# Mutating a minibinder along the edge of a Roadblock domain

The target, a Roadblock/LAMTOR2 domain-containing protein from unclassified Candidatus Bathyarchaeota: MEECGVVKAGELREVLNSIRDEVPGIRALAVISYDGFVIESFMPSSVDEDLMAAMGSSVLSIAERMGLDLRLGNFELGIVAGSDGYLLLTRAGREAILMVLVNKEVKLGVALYSVKRAAVKVAKALEGVSVEELIASRWAEMA

The starting 64-residue minibinder: SNRVAYIIFRYRDKNGKPVFLVIIVPPKGDEEQLEEILKEVKEIISFLASDPKVIIPIIEIDEQ

Predicted structure:
């Protein structure tokens, strides 16, 4: 389990860079746990990482509650469309959510396709890995 | 100001079929904008459900 269970922060960061390179107009990217903790992110300095994670967790909580109360099944993907852009959320395996914030001018079909591909890569990178250990490793880097 | 126009959530039911929940913030008194939003939502749902062939229930939730 040793080599299969270890995920480097650089591997997730490379996935996020790939999305940014493929989809012009991406404003922010993050991988969060279902509890709202950041696993890895790419954000401009003007974006508050903790605030974005809290917003993603809030949207996820609403989606999950509605799915349960209305008996719709398991949440897979969310699109929040506004005047300034789209917030895209998708499951990335059993323990993580990939969040992508894009400008309104992006071709949404291209963005959705790229995010679906990236979610598969994130899920594979997290297979057999403790998300809590990744979060703890992130805290160790702050020291 | 309210900048959210719509939200689409996709779920997977116990039979493996996609189910879409659509929440629309209705534009007050602007029927053309509502039609444009509905057209865009339908296009997105068609894209998201195009593989495999699946009957797609659209659940529309207006402000109630």
């Amino acid at each position: 389990m040793e080599e299969c269970g270890v995920v480097k922060a650089g591997e997730l960061r490379e996935v996020l860079n790939s999305i940014r390179d493929e989809v012009p107009g991406i404003r922010a990217l993050a991988v969060i746990s279902y509890d709202g903790f950041v696993i890895e992110s790419f954000m401009p300095s003007s974006v508050d990482e903790d605030l974005m994670a809290a917003m993603g967790s809030s949207v996820l909580s609403i989606a999950e509650r509605m799915g349960l109360d209305l008996r719709l099944g398991n949440f897979e993907l969310g699109i929040v469309a506004g005047s300034d852009g789209y917030l895209l959320l998708t499951r990335a395996g059993r323990e993580a959510i990939l969040m992508v914030l894009v400008n309104k001018e992006v071709k949404l079909g291209v963005a959705l396709y790229s995010v679906k591909r990236a979610a598969v890569k994130v899920a594979k990178a997290l297979e057999g890995v403790s998300v809590e250990e990744l979060i703890a490793s992130r805290w160790a880097e702050m020291a | 100001s309210n900048r959210v126009a719509y939200i689409i959530f996709r779920y997977r039911d116990k039979n493996g079929k996609p189910v879409f929940l659509v929440i629309i913030v209705p534009p007050k008194g602007d029927e053309e904008q509502l039609e444009e939003i509905l057209k865009e939502v339908k296009e997105i749902i068609s894209f998201l459900a195009s593989d495999p062939k699946v009957i797609i229930p659209i659940i529309e939730i207006d402000e109630q």

The binder's first strand paired with the target's strand edge, from N74 to A81. On one side, its first two strands met the target helix bearing A63 and M66. On the other, its helix lay against target L108 and L112.

All structures and binding changes here were computed by a structure prediction model, not measured. Each candidate carried binder mutations and was compared with the parent sequence, the best design up to that point.

## The first strand and its neighbors

R12→M + L21→I was predicted to leave the complex about as stable as before. Methionine kept the backbone hydrogen bond to target N74 but gave up the salt bridge to target E76. Isoleucine still touched target L72 while losing M66 and L70, so these contacts appeared to have some slack.

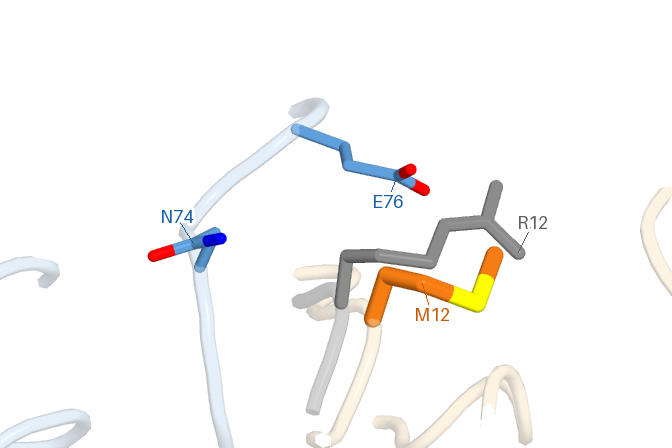
R12→M beside target N74 and E76, with the old side chain gray, the new one orange and target residues blue. Here and below, any dashes link polar atoms that lie close in one sampled model; the description keeps to bonds found in a majority of the models.

Y11→A was predicted to destabilize the complex severely. The tyrosine had lain among target A63, G67 and L72 through F75, hydrogen bonding to the A63 backbone. Alanine reached only G73 and N74. Glycines leave room on a protein's surface, and a methyl group probably could not fill it as the ring had.

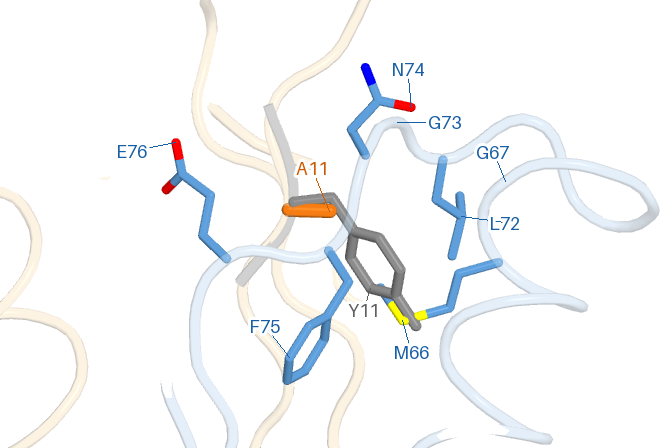
Y11→A with target M66, G67 and L72 through E76.

V4→M made no appreciable difference to predicted stability. Valine had rested on target V80, whereas methionine only grazed A81 through S83. Binder R3 and A5 also lost backbone hydrogen bonds, suggesting that this end of the pairing could fray at little cost.

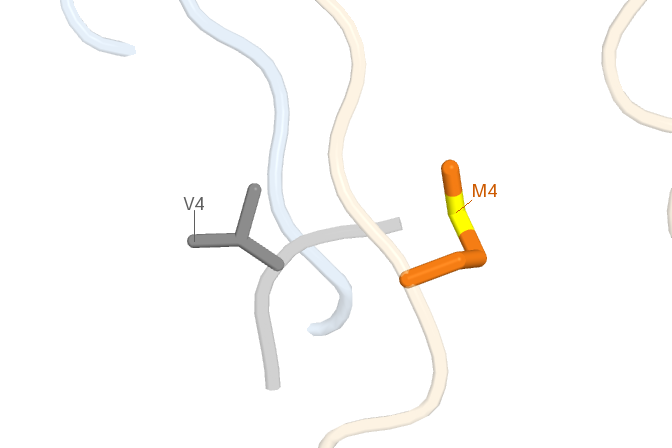
V4→M, with the old binder overlaid on the new pose and no target residue close enough to draw.

R10→Q was predicted to stabilize the complex, and this candidate became the parent sequence. Glutamine retained the backbone bonds to target E76 and L77 and the packing against L77, while replacing the E76 salt bridge with a neutral hydrogen bond. The contacts alone did not explain the gain, but positive charge seemed unnecessary here.

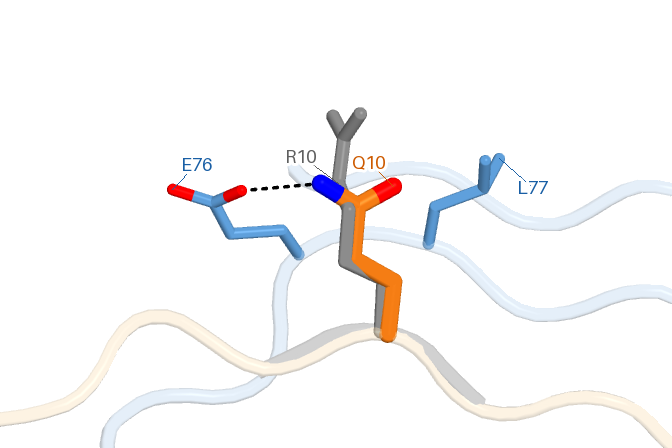
R10→Q next to target E76 and L77.

N2→V + A5→Y brought a large predicted destabilization. Binder N2 had brushed the target's G82 to D84 turn, and A5 had bonded to the backbone of target A81. The binder now adopted a different pose in which neither position held a steady contact, and the two mutations' effects could not be separated.

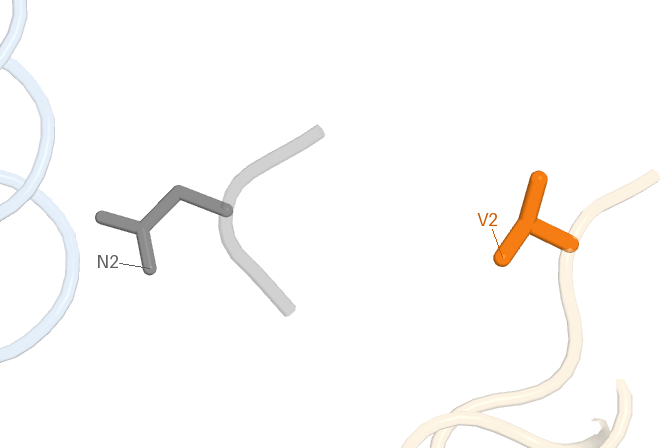
N2→V, with the old binder overlaid on the new pose and no target residue within drawing range.

A5→Q + Y11→G was also predicted to destabilize the complex greatly. Glutamine kept the bond to target A81, adding contact with G82 and a hydrogen bond to K104. Glycine, however, all but vacated the tyrosine's site. Given the alanine result, the missing ring was the likelier cause.

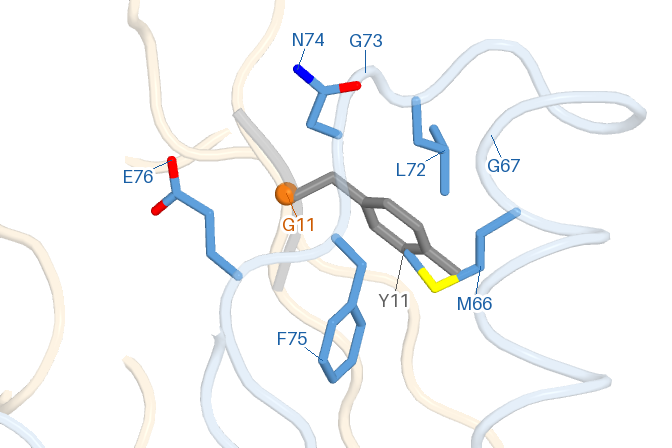
Y11→G with target M66, G67 and L72 through E76.

With R12→K, predicted stability held steady. Lysine, positively charged like arginine, preserved the salt bridge to target E76 and the backbone bond to N74, although binder Q10 lost its side-chain hydrogen bond to E76.

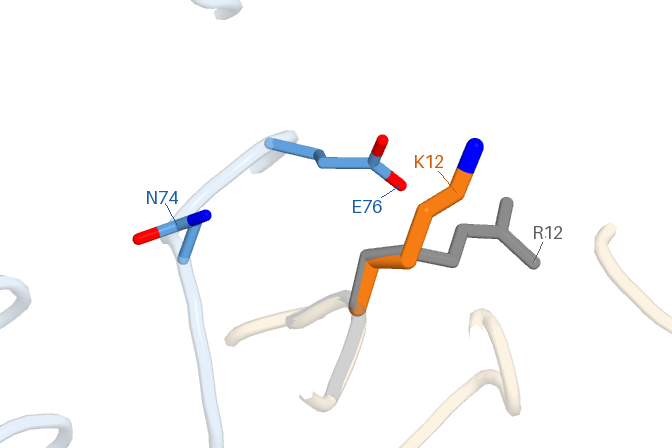
R12→K alongside target N74 and E76.

Y11→F + R12→K was predicted to neither stabilize nor destabilize the complex noticeably. Phenylalanine covered the same target residues as tyrosine without the hydrogen bond to A63, and this time lysine formed no salt bridge. The ring's bulk therefore seemed to matter much more than its hydroxyl.

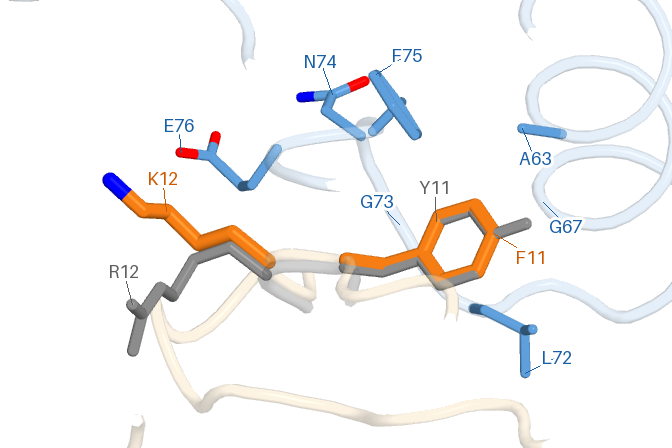
Y11→F + R12→K amid target A63, G67 and L72 through E76.

## The flanks of the paired strands

N2→Y + L48→D was predicted to destabilize the complex. Tyrosine, like asparagine, only skimmed the target's turn at S83 and D84. On the binder helix, leucine had packed against target L77, while aspartate made no lasting contact. A charge facing that nonpolar patch was a plausible cause, though neither mutation was tested alone.

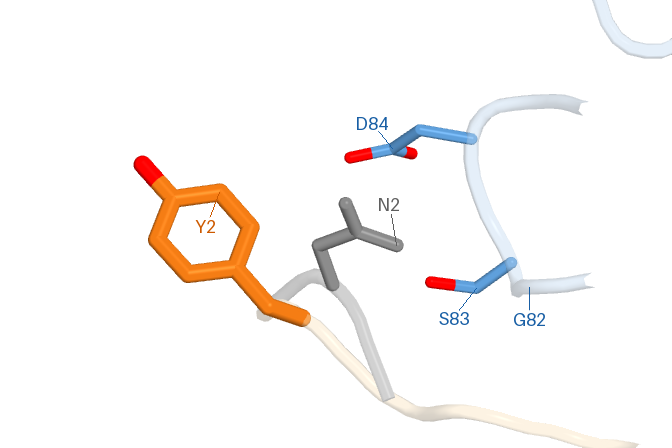
N2→Y near target G82, S83 and D84.

Y6→F left predicted stability essentially unchanged. Both rings lay against target A81 and the backbone bond to it persisted, so the hydroxyl appeared dispensable here too.

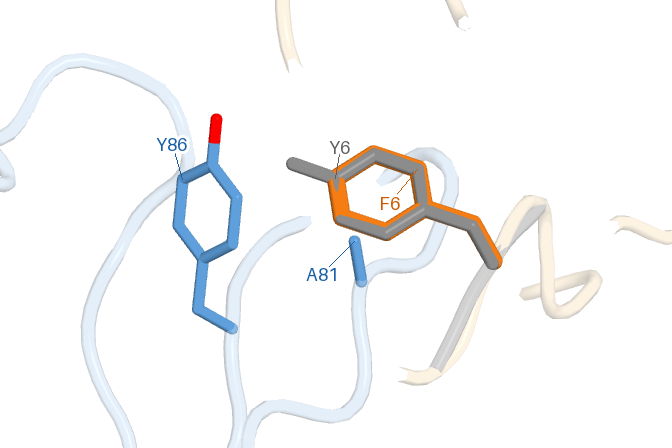
Y6→F beside target A81 and Y86.

For A5→Y + F47→I, the prediction was again little change. Tyrosine kept the bond to target A81 and added packing on G82 and S83. Isoleucine lost phenylalanine's contact with target L112 and hardly reached G109. A gain may have offset a loss, but A5→Y evidently did not always force the pose change seen with N2→V.

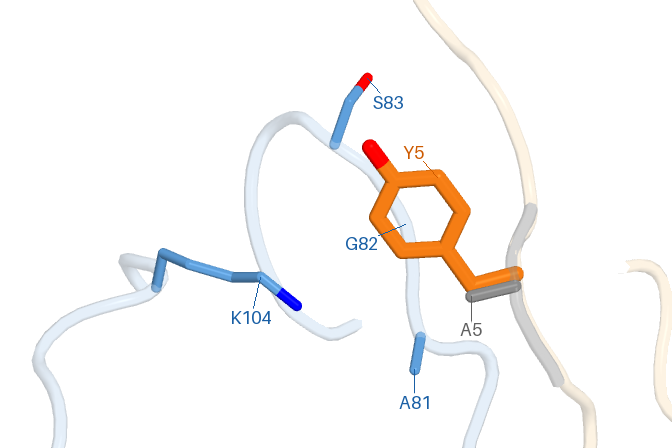
A5→Y with target A81, G82, S83 and K104.

Y6→A + L21→S destabilized the modelled complex. Alanine kept the backbone bond to target A81 but no longer packed against it. Small, polar serine only grazed target M66 and L72, which leucine had covered. Either loss of nonpolar contact could have been responsible, and a new salt bridge from binder E40 to target K104 did not make up the difference.

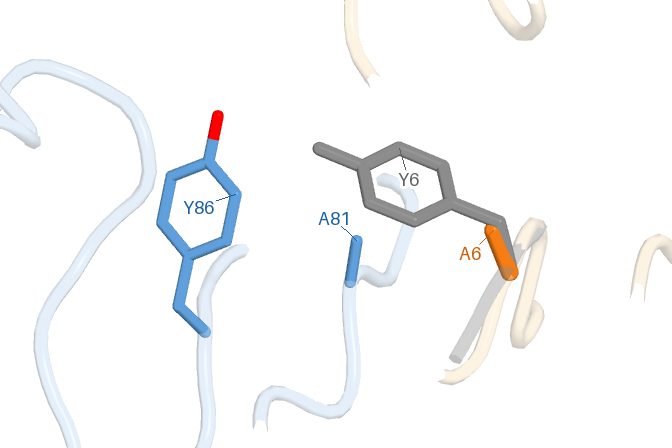
Y6→A by target A81 and Y86.

Y6→I + I23→M was likewise predicted to destabilize the complex. Isoleucine still met target A81 and methionine still met target M66, although binder R3 lost its backbone bond to S83. These contacts offered no clear explanation. Side-chain shape may have mattered at either position.

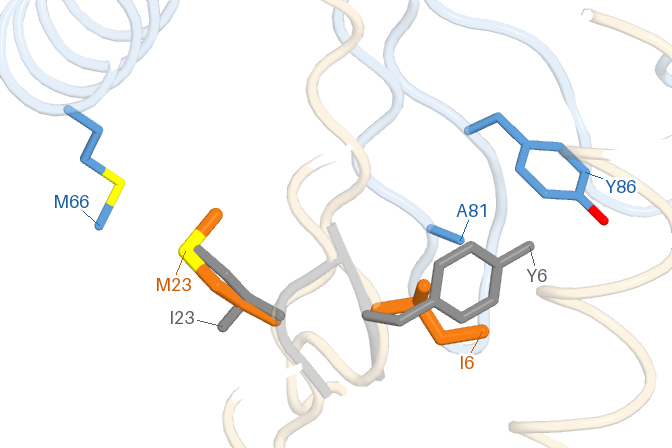
Y6→I + I23→M with target M66, A81 and Y86.

F47→Y had no clear effect on predicted stability. The ring stayed against target G109 and L112, and its new hydroxyl bonded to the G109 backbone. Such a bond competes with water, which may explain why it added little.

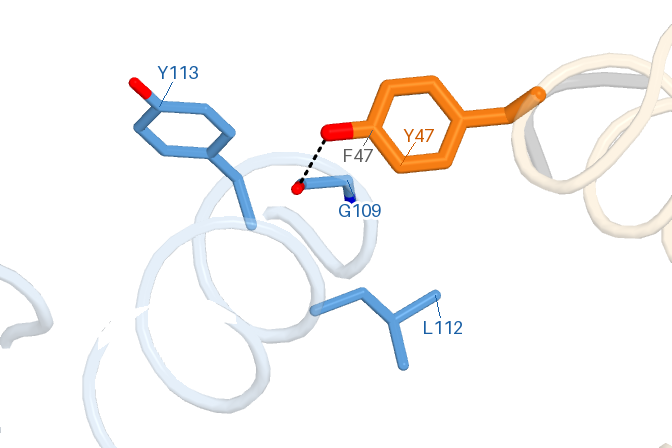
F47→Y against target G109, L112 and Y113.

## The third strand and the E76 region

R12→K + P57→V was predicted to stabilize the complex, and both mutations passed into the parent sequence. Lysine kept arginine's contacts, and position 57, in the binder's third strand, made no steady target contact before or after. Because R12→K alone had been neutral, the gain probably depended on valine. It suits a strand better than proline, which lacks a backbone NH, and may have steadied the binder's sheet. Binder I8 also gained packing on target I79, and L48 on target L112.

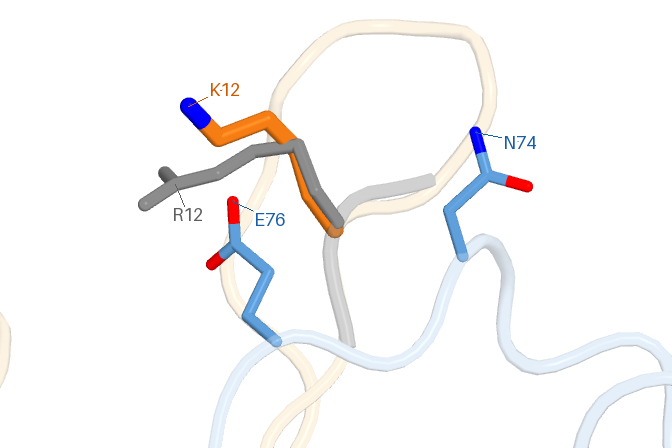
R12→K beside target N74 and E76.

I55→H barely altered predicted stability. Both side chains merely brushed target L72, so the more polar histidine had little contact to disturb.

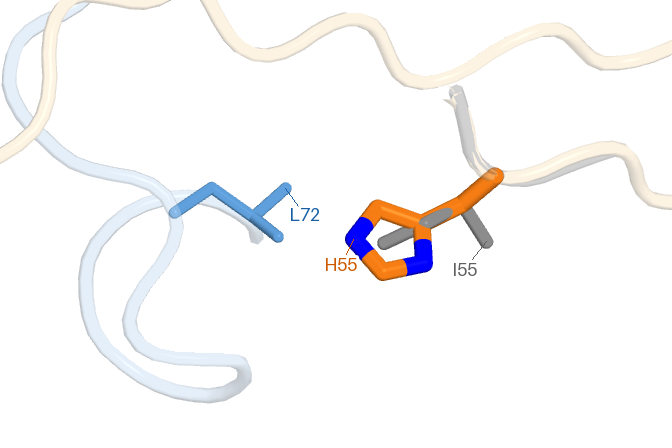
I55→H near target L72.

Q10→Y was predicted to leave the complex about equally stable. Tyrosine kept the backbone bonds and L77 packing, and leaned on target E76 in place of glutamine's hydrogen bond, while binder K12 lost its salt bridge. With target K116 nearby, either neutral residue may have suited this spot better than the original arginine.

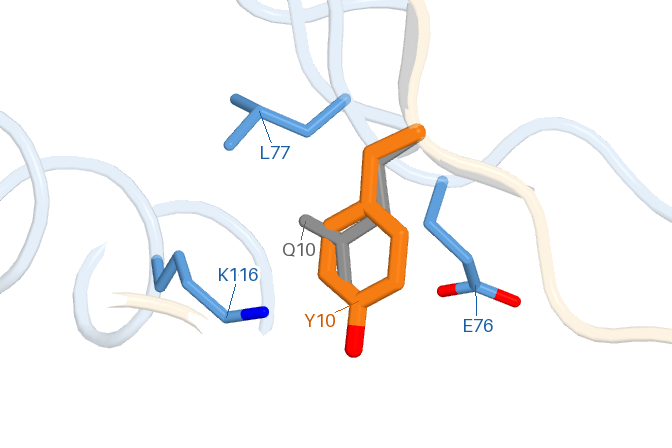
Q10→Y among target E76, L77 and K116.

## The whole interface

The best design carried R10→Q + R12→K + P57→V. It was predicted to form a much more stable complex than the starting binder, with a confidently modelled interface.

Its sequence: SNRVAYIIFQYKDKNGKPVFLVIIVPPKGDEEQLEEILKEVKEIISFLASDPKVIIVIIEIDEQ

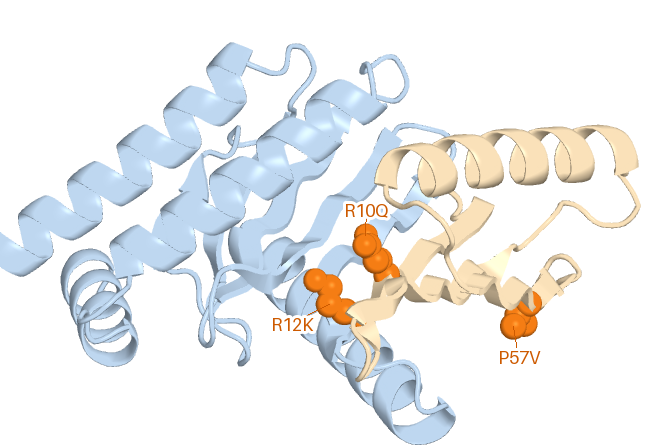
The final complex, with the target pale blue, the binder pale orange and the mutated side chains as orange spheres.

The predictions favored a binder strand paired with target N74 to A81 and an aromatic ring, tyrosine or phenylalanine, at binder position 11. Position 10 did best with neutral glutamine or tyrosine, while the salt bridge from position 12 appeared optional. Behind the interface, valine was preferred to proline at 57, at least alongside K12.

Evidence from paired mutations was less certain, but supported keeping an aromatic at binder position 6, leucine or isoleucine at 21, isoleucine at 23 and leucine at 48. Binder F9 and I44 also made nonpolar contacts but were never varied. The clearest thing to avoid was a tiny side chain at 11, with further caution about replacing N2, shrinking 6 and 21 together, or placing a charge at 48.